# Interface edits in a nanobody designed against bacterial DnaJ

The target was a sequence from the bacterial chaperone protein DnaJ, possibly a single domain of it. Its binding site consisted mostly of loops, where acidic side chains lay beside cysteines and exposed backbone.

Target sequence: MFKNGTSKTTQIGYVNRNNQKNHGTRGIVGNDHNQVSYKLECMMADCGEVYGSNGTDVFQRKCPTCQGGKPGIGF

Starting nanobody (VHH): QLQLVESGGGLVQAGGSLRLSCTASGSSSLMGWFRQGPGKEREFVAVISPSSGMTYYVDSVKGRFTISRDNAKNTLYLQMNSLKSEDTAVYYCAALEITGGRRNKYWGKGTRVTVSS

The predicted pose of the binder on its target:
Amino acid sequence: MFKNGTSKTTQIGYVNRNNQKNHGTRGIVGNDHNQVSYKLECMMADCGEVYGSNGTDVFQRKCPTCQGGKPGIGF
Amino acid sequence: QLQLVESGGGLVQAGGSLRLSCTASGSSSLMGWFRQGPGKEREFVAVISPSSGMTYYVDSVKGRFTISRDNAKNTLYLQMNSLKSEDTAVYYCAALEITGGRRNKYWGKGTRVTVSS
């Protein structure tokens, strides 16, 4: 079950400035201490990549497939 | 199985131009170019969306490289102008195929670009 985080950018349905949509978290530990991973989906046409991201990265996260973002993490 | 064939690599002097081509054996959703320089990991260069024509470039090539596609020929191009020694790399064509909800990523064998000073 994916759940909201506690900030504006970690709510399910949030779409960041790079068209990456947040689908929430299962509480899986991210790749930084005290972070959980969030499921992101790239909303860019013809892409649709799904990947994990630390909550603190969500605001400016770029898609690893079509925007040159860093590799996704587990979610 | 989607096949990607690159061509157009070679030796060129700094400041020069080169055009890479990549022919795909079938339809794909997204196509793009990646490169791997000496001692470096493969990095994103550019992508084009065939449905919208939208493009995206890594900052280091903006204004110098142009990605384009001939949809009728399933051929992807990368026009590289004002080449620098830092652009020396093996350039890989990449394609995303989405079939039945599955995301299949394909790579070409690469074409070598060497920029001499």

Residues are numbered sequentially along each chain, without an antibody numbering scheme. The starting binder covered target Met44, Asp46, Cys47 and Glu49, along with the loop segment Cys66 to Gly68. Every structure and outcome described here was computed, and none was measured. Each variant was made from the running best, initially the starting design, and compared with it.

## Variant 1: Y56T + R103L

Threonine replaced binder Tyr56, which lay against target Gln67. Leucine replaced binder Arg103, which formed a salt bridge with target Glu49 and a hydrogen bond to the Cys47 backbone. The predicted effect was strongly negative, and no reliable pose emerged. Leucine can make neither polar interaction, a plausible cause, although the smaller side chain at position 56 may have contributed.

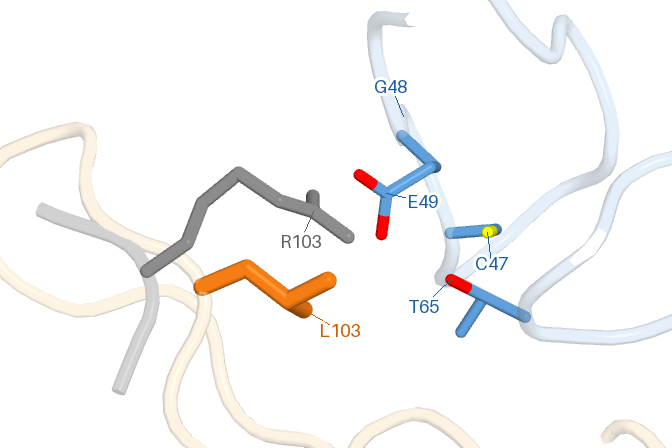
R103L is shown near target Cys47, Glu49 and Thr65, with the old side chain gray, the new one orange and target residues blue. These views use one predicted model apiece and draw its polar contacts as dashes; the text follows the consensus of the predictions, so the two can differ.

## Variant 2: L30G + V47E + S49R

These edits changed binder Leu30, which rested on target Asp46 and Cys47, binder Val47, which touched target Cys66, and binder Ser49, which hydrogen-bonded to Asp46. Together they were predicted to destabilize the complex severely. The binder could not be placed with confidence. Glycine probably removed useful packing, while glutamate and arginine may have crowded a close-fitting surface with charged groups.

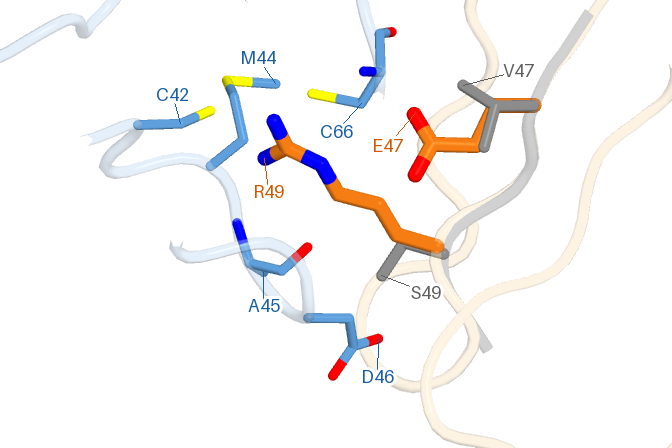
S49R and V47E are overlaid on the earlier pose, near target Met44, Asp46 and Cys66.

## Variant 3: L30T + K105R

Binder Leu30, in contact with target Asp46 and Cys47, became threonine, and binder Lys105, salt-bridged to target Glu49, became arginine. The pair was predicted to be very harmful and gave no dependable pose. Because arginine preserves the charge, the shorter, more polar residue at position 30 was the likelier cause.

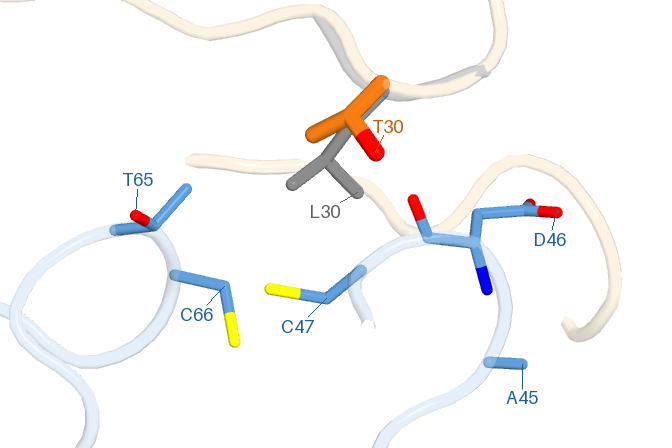
L30T is superimposed on the earlier pose beside target Asp46, Cys47 and Cys66.

## Variant 4: S49R + L96Y

Arginine replaced binder Ser49, a hydrogen-bond partner of target Asp46, and tyrosine replaced binder Leu96, which only grazed target Asp46 and Cys47. A large negative effect was predicted, with the binder's position left uncertain. Arginine might seem a natural partner for aspartate, but the space occupied by serine may have been too small for it.

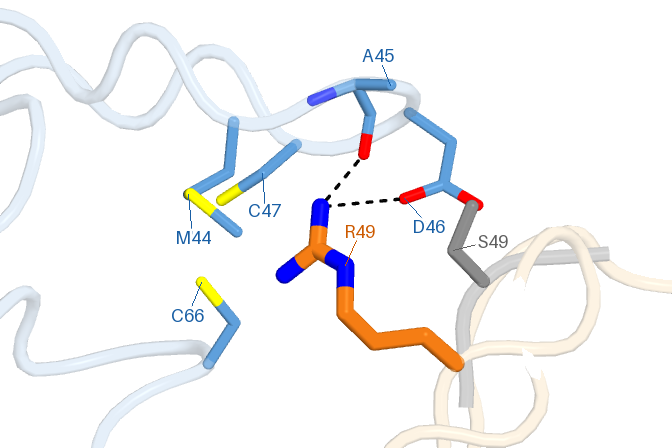
S49R is shown with target Met44, Ala45, Asp46 and Cys66.

## Variant 5: S29I + Y56R + I98V

Before these edits, binder Ser29 touched target Asp46, binder Tyr56 leaned on target Gln67, and binder Ile98 made marginal contact with target Asp46 and Cys47. The combination was predicted to destabilize the complex greatly. No credible pose remained. Exchanging an aromatic ring for a flexible, charged side chain may have cost packing, but the edits could not be separated.

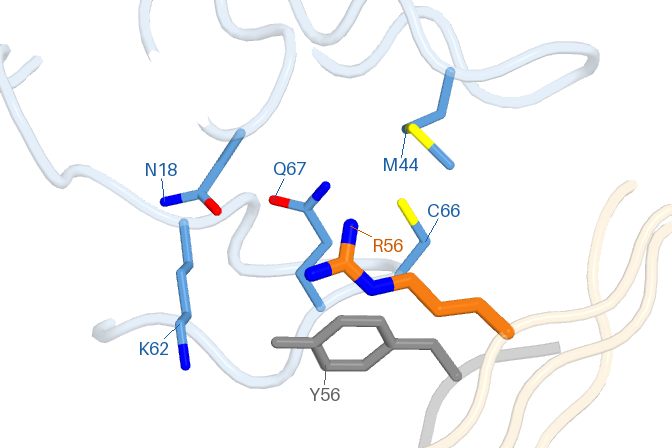
Y56R is shown among target Asn18, Met44, Lys62 and Gln67.

## Variant 6: V47M + P50H

Binder Val47, against target Cys66, became methionine, and binder Pro50, against target Asp46, became histidine. The edits were predicted to be harmless but no improvement, and were not kept. Met47 retained the Cys66 contact, His50 made a backbone hydrogen bond to Asp46, and binder Ser29 gained a hydrogen bond to the Asp46 backbone. Both edited positions apparently had room for larger residues, though the added bonds brought no net predicted benefit.

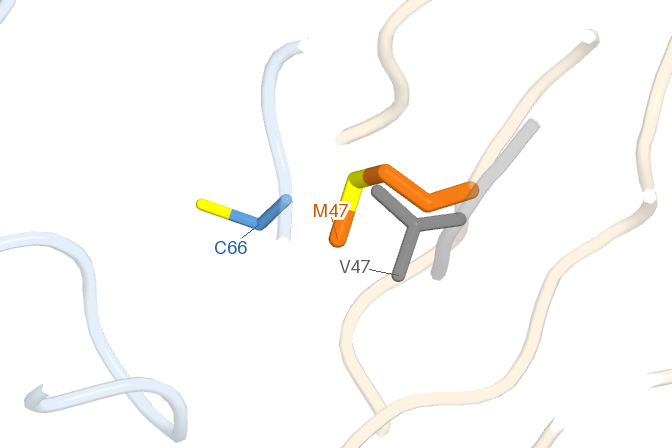
V47M is shown beside target Cys66.

## Variant 7: S52Y + K105N

Tyrosine replaced binder Ser52, at the fringe of target Ala45 and Asp46, and asparagine replaced binder Lys105, which paired with target Glu49. The predicted effect was sharply negative, and the complex could not be modelled confidently. Losing a positive charge near an acidic site may have been responsible, as may the added bulk at position 52.

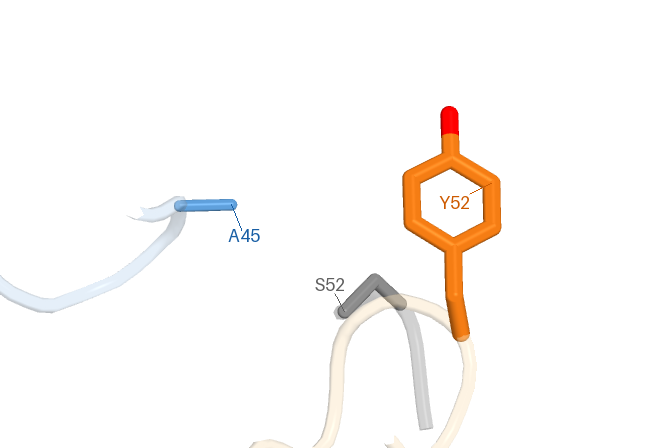
S52Y is shown next to target Ala45.

## Variant 8: S29D + L30Y + R103K

This variant altered binder Ser29 and Leu30, which both touched target Asp46, with Leu30 also reaching Cys47. It also altered binder Arg103, which engaged target Glu49 and the Cys47 backbone. It was predicted to be highly harmful and yielded no trustworthy pose. Lysine keeps the charge but lacks arginine's broad hydrogen-bonding group. Crowding by tyrosine, or repulsion between the new aspartate and Asp46, could also have mattered.

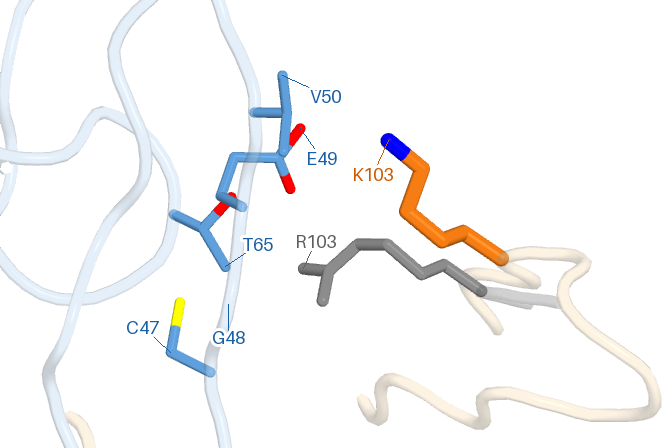
R103K is overlaid on the earlier pose near target Cys47, Glu49 and Thr65.

## Variant 9: S51N + L96F

Binder Ser51, hydrogen-bonded to target Asp46 through backbone and side chain, became asparagine. Binder Leu96, scarcely reaching target Asp46 and Cys47, became phenylalanine. The predicted effect was about neutral, and the running best stood.

Asn51 lost the hydrogen bonds, whereas Phe96 settled against target Thr65 and Cys66. Binder Leu30 and Tyr56 gained contacts with target Cys66 and Asn18, respectively, while binder Phe44, Val47 and Pro50 lost packing. The gains and losses plausibly cancelled.

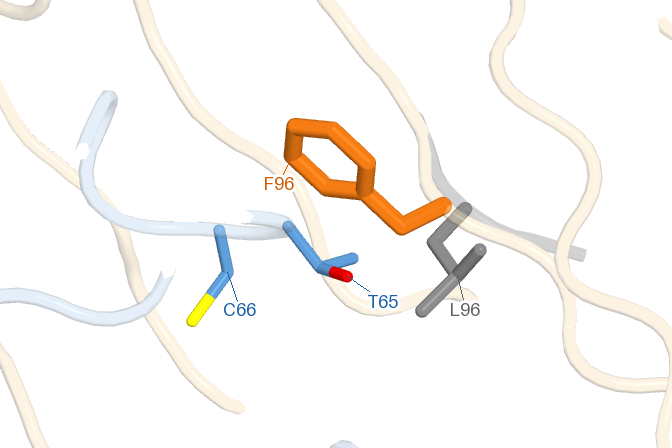
L96F is shown with target Thr65 and Cys66, with the old binder laid onto the new pose.

## Variant 10: S49E + R103F

Glutamate replaced binder Ser49, which bonded to target Asp46, and phenylalanine replaced binder Arg103, the partner of target Cys47 and Glu49. These edits were predicted to destabilize the complex markedly, leaving no well-defined pose. Adding a negative charge while removing a positive one probably suited this acidic patch poorly.

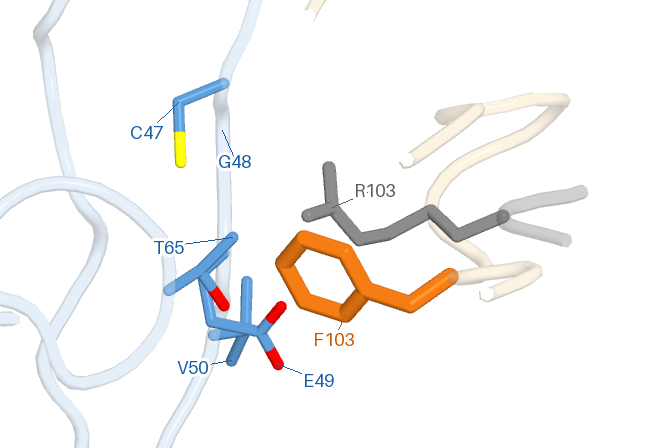
R103F is superimposed on the earlier pose beside target Cys47, Glu49 and Thr65.

## Variant 11: P50W + K105E

Binder Pro50, resting on target Asp46, became tryptophan, and binder Lys105, salt-bridged to target Glu49, became glutamate. The pair was predicted to be very harmful. No reliable placement was found. The charge reversal likely turned attraction into repulsion, although this variant alone could not exclude a cost from tryptophan.

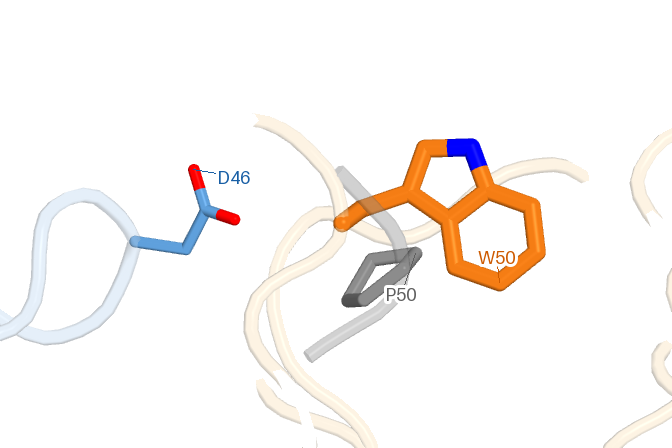
P50W is shown beside target Asp46.

## Variant 12: S52N + Y56F

Asparagine replaced binder Ser52, which brushed target Ala45 and Asp46, and phenylalanine replaced binder Tyr56, which lay against target Gln67. The predicted effect was positive, and this variant became the running best.

Phe56 contacted target Asn18 and Met44 as well as Gln67, while Asn52 stayed peripheral. Binder Leu30 reached target Cys66 and binder Leu96 reached target Thr65, although binder Ser49 lost its hydrogen bond to Asp46. Removing the hydroxyl may have let the ring settle against the nonpolar methionine, but neither edit was tested alone.

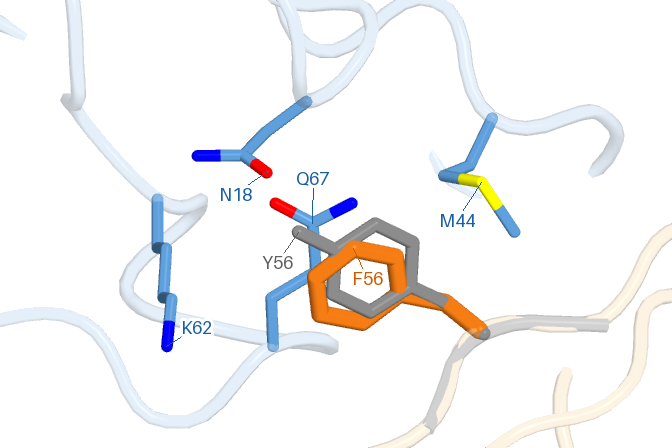
Y56F is shown with target Asn18, Met44 and Gln67, with the old binder laid onto the new pose.

## Variant 13: F56L + L96I

Binder Phe56, against target Asn18, Met44 and Gln67, became leucine, and binder Leu96, against target Thr65, became isoleucine. The edits were predicted to stabilize the complex, and both were carried forward.

Leu56 kept the same partners, and Ile96 added target Cys66. Binder Phe34 met target Gln67 and Gly68, and binder Asp59 formed a salt bridge with target Arg17. Binder Phe44 and Ser49 lost packing against Cys66 and Asp46, respectively. The aliphatic pair may have allowed neighboring parts of the binder to sit closer.

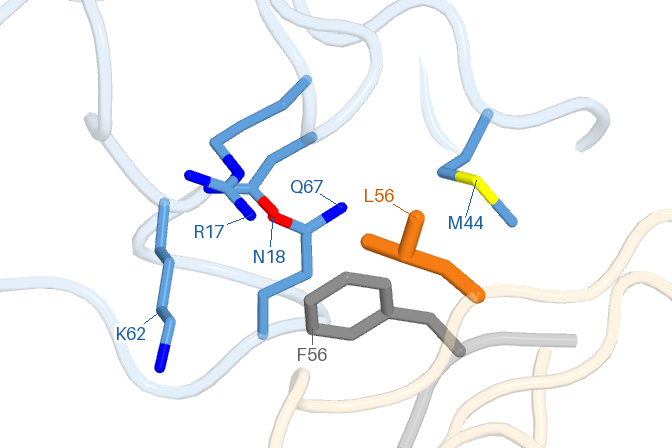
F56L is shown among target Arg17, Asn18, Met44 and Gln67.

## Variant 14: P50W + I96V + K105R

These edits changed binder Pro50, which touched target Asp46, binder Ile96, which touched target Thr65 and Cys66, and binder Lys105, by now hydrogen-bonded to the backbone of target Pro64 and Thr65. The set was predicted to be helpful and entered the running best.

Trp50 made a backbone hydrogen bond to Asp46, and Val96 preserved the packing. Arg105 bonded to the Pro64 backbone and lay against Thr65, while binder Phe44 gained target Lys62. Unlike proline, tryptophan has a backbone NH to donate. Histidine had bonded similarly in variant 6 without benefit, however, so that bond alone did not explain the gain. The earlier losses with K105R and P50W probably reflected their accompanying edits or the different background.

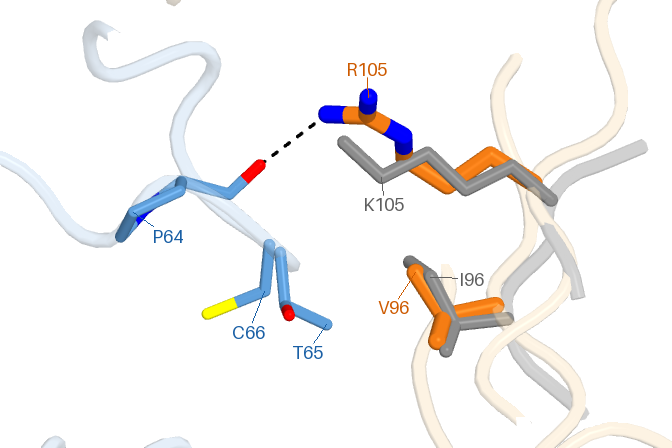
K105R and I96V are shown with target Pro64, Thr65 and Cys66.

## Variant 15: L56D + R103Y

Aspartate replaced binder Leu56, which sat against target Asn18, Met44 and Gln67. Tyrosine replaced binder Arg103, which engaged target Cys47, Glu49 and Thr65. The predicted effect was strongly negative, with no convincing pose. Placing a charge against Met44 and giving up the Glu49 salt bridge were both plausible causes.

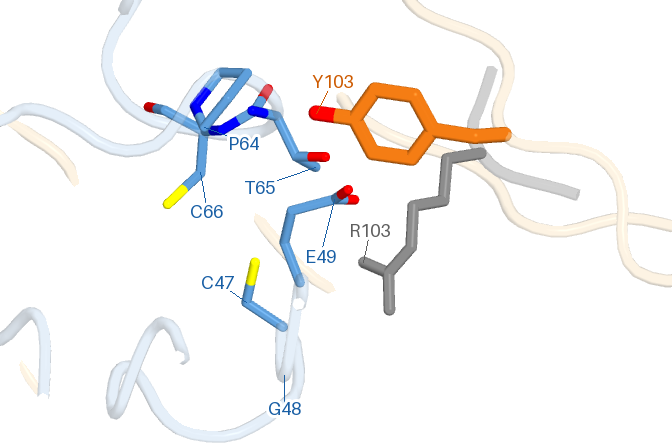
R103Y is overlaid on the earlier pose near target Cys47, Glu49 and Thr65.

## Variant 16: S29D + S51G

Binder Ser29, now only skimming target Asp46, became aspartate, and binder Ser51, hydrogen-bonded to the same residue, became glycine. The pair was predicted to be harmful and was not kept. Asp29 remained marginal, and Gly51 retained only the backbone bond. Binder Leu30 and Trp50 also lost their contacts with Asp46. The missing hydroxyl, a more flexible loop or charge repulsion may have loosened this region.

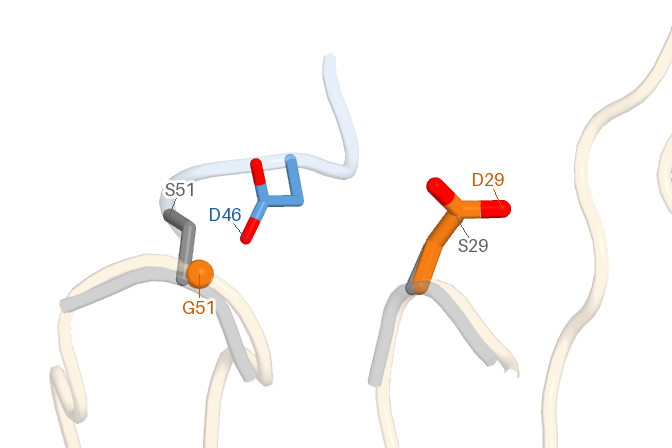
S51G and S29D are shown around target Asp46.

## Variant 17: S49F + L56Y + R105K

This variant altered binder Ser49, by now bonded to the backbone of target Ala45, binder Leu56, against target Asn18, Met44 and Gln67, and binder Arg105, at target Pro64 and Thr65. It was predicted to destabilize the complex greatly.

The pose shifted, with Phe49 pressing on target Met44, Asp46 and Cys66, Tyr56 making only glancing contacts and Lys105 bonding to Thr65. Binder Phe34 moved from target Gln67 and Gly68 to Thr65, binder Leu30 lost Cys66, and binder Ser29 gained Asp46. Since Tyr56 and Lys105 had been accommodated in the starting design, the bulk of Phe49 was the likeliest cause.

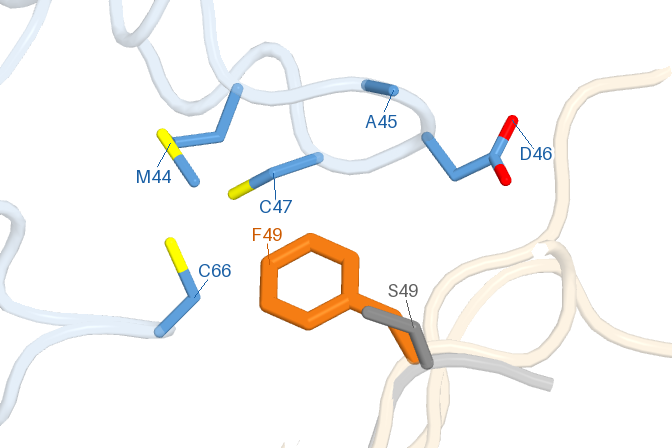
S49F is shown with target Met44, Asp46 and Cys66, with the old binder laid onto the new pose.

## P50W + S52N + Y56L + L96V + K105R

The best design overall was variant 14, which also inherited edits from variants 12 and 13. Relative to the start, the predicted effect of its edits was strongly positive, and its interface was modelled with confidence.

Final sequence: QLQLVESGGGLVQAGGSLRLSCTASGSSSLMGWFRQGPGKEREFVAVISWSNGMTLYVDSVKGRFTISRDNAKNTLYLQMNSLKSEDTAVYYCAAVEITGGRRNRYWGKGTRVTVSS

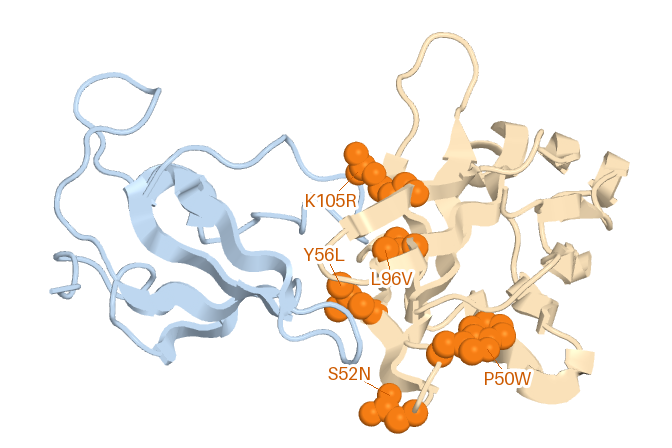
The whole final complex is shown with the target pale blue, the binder pale orange and the side chains that differ from the start as orange spheres.

## What the predictions favored

Because edits always came in groups, preferences at single positions remain inferences. Around target Ala45, Asp46 and Cys47, the predictions favored leucine at binder position 30, a small serine at 49, and hydrogen bonds from binder Ser51 and the backbone at 50. Beside target Glu49, Pro64 and Thr65, they favored positive charge, with arginine at binder position 103 and arginine or lysine at 105.

Moderately sized nonpolar side chains supplied packing: leucine at binder position 56 against target Asn18, Met44 and Gln67, and valine or isoleucine at 96 against target Thr65 and Cys66. Binder Phe34 and Phe44 covered target Gln67, and binder Asp59 paired with target Arg17.

The predictions argued against bulky or charged residues at binder position 49, small polar or charged residues at 56, replacement of Leu30 or Arg103, and loss of the positive charge at 105.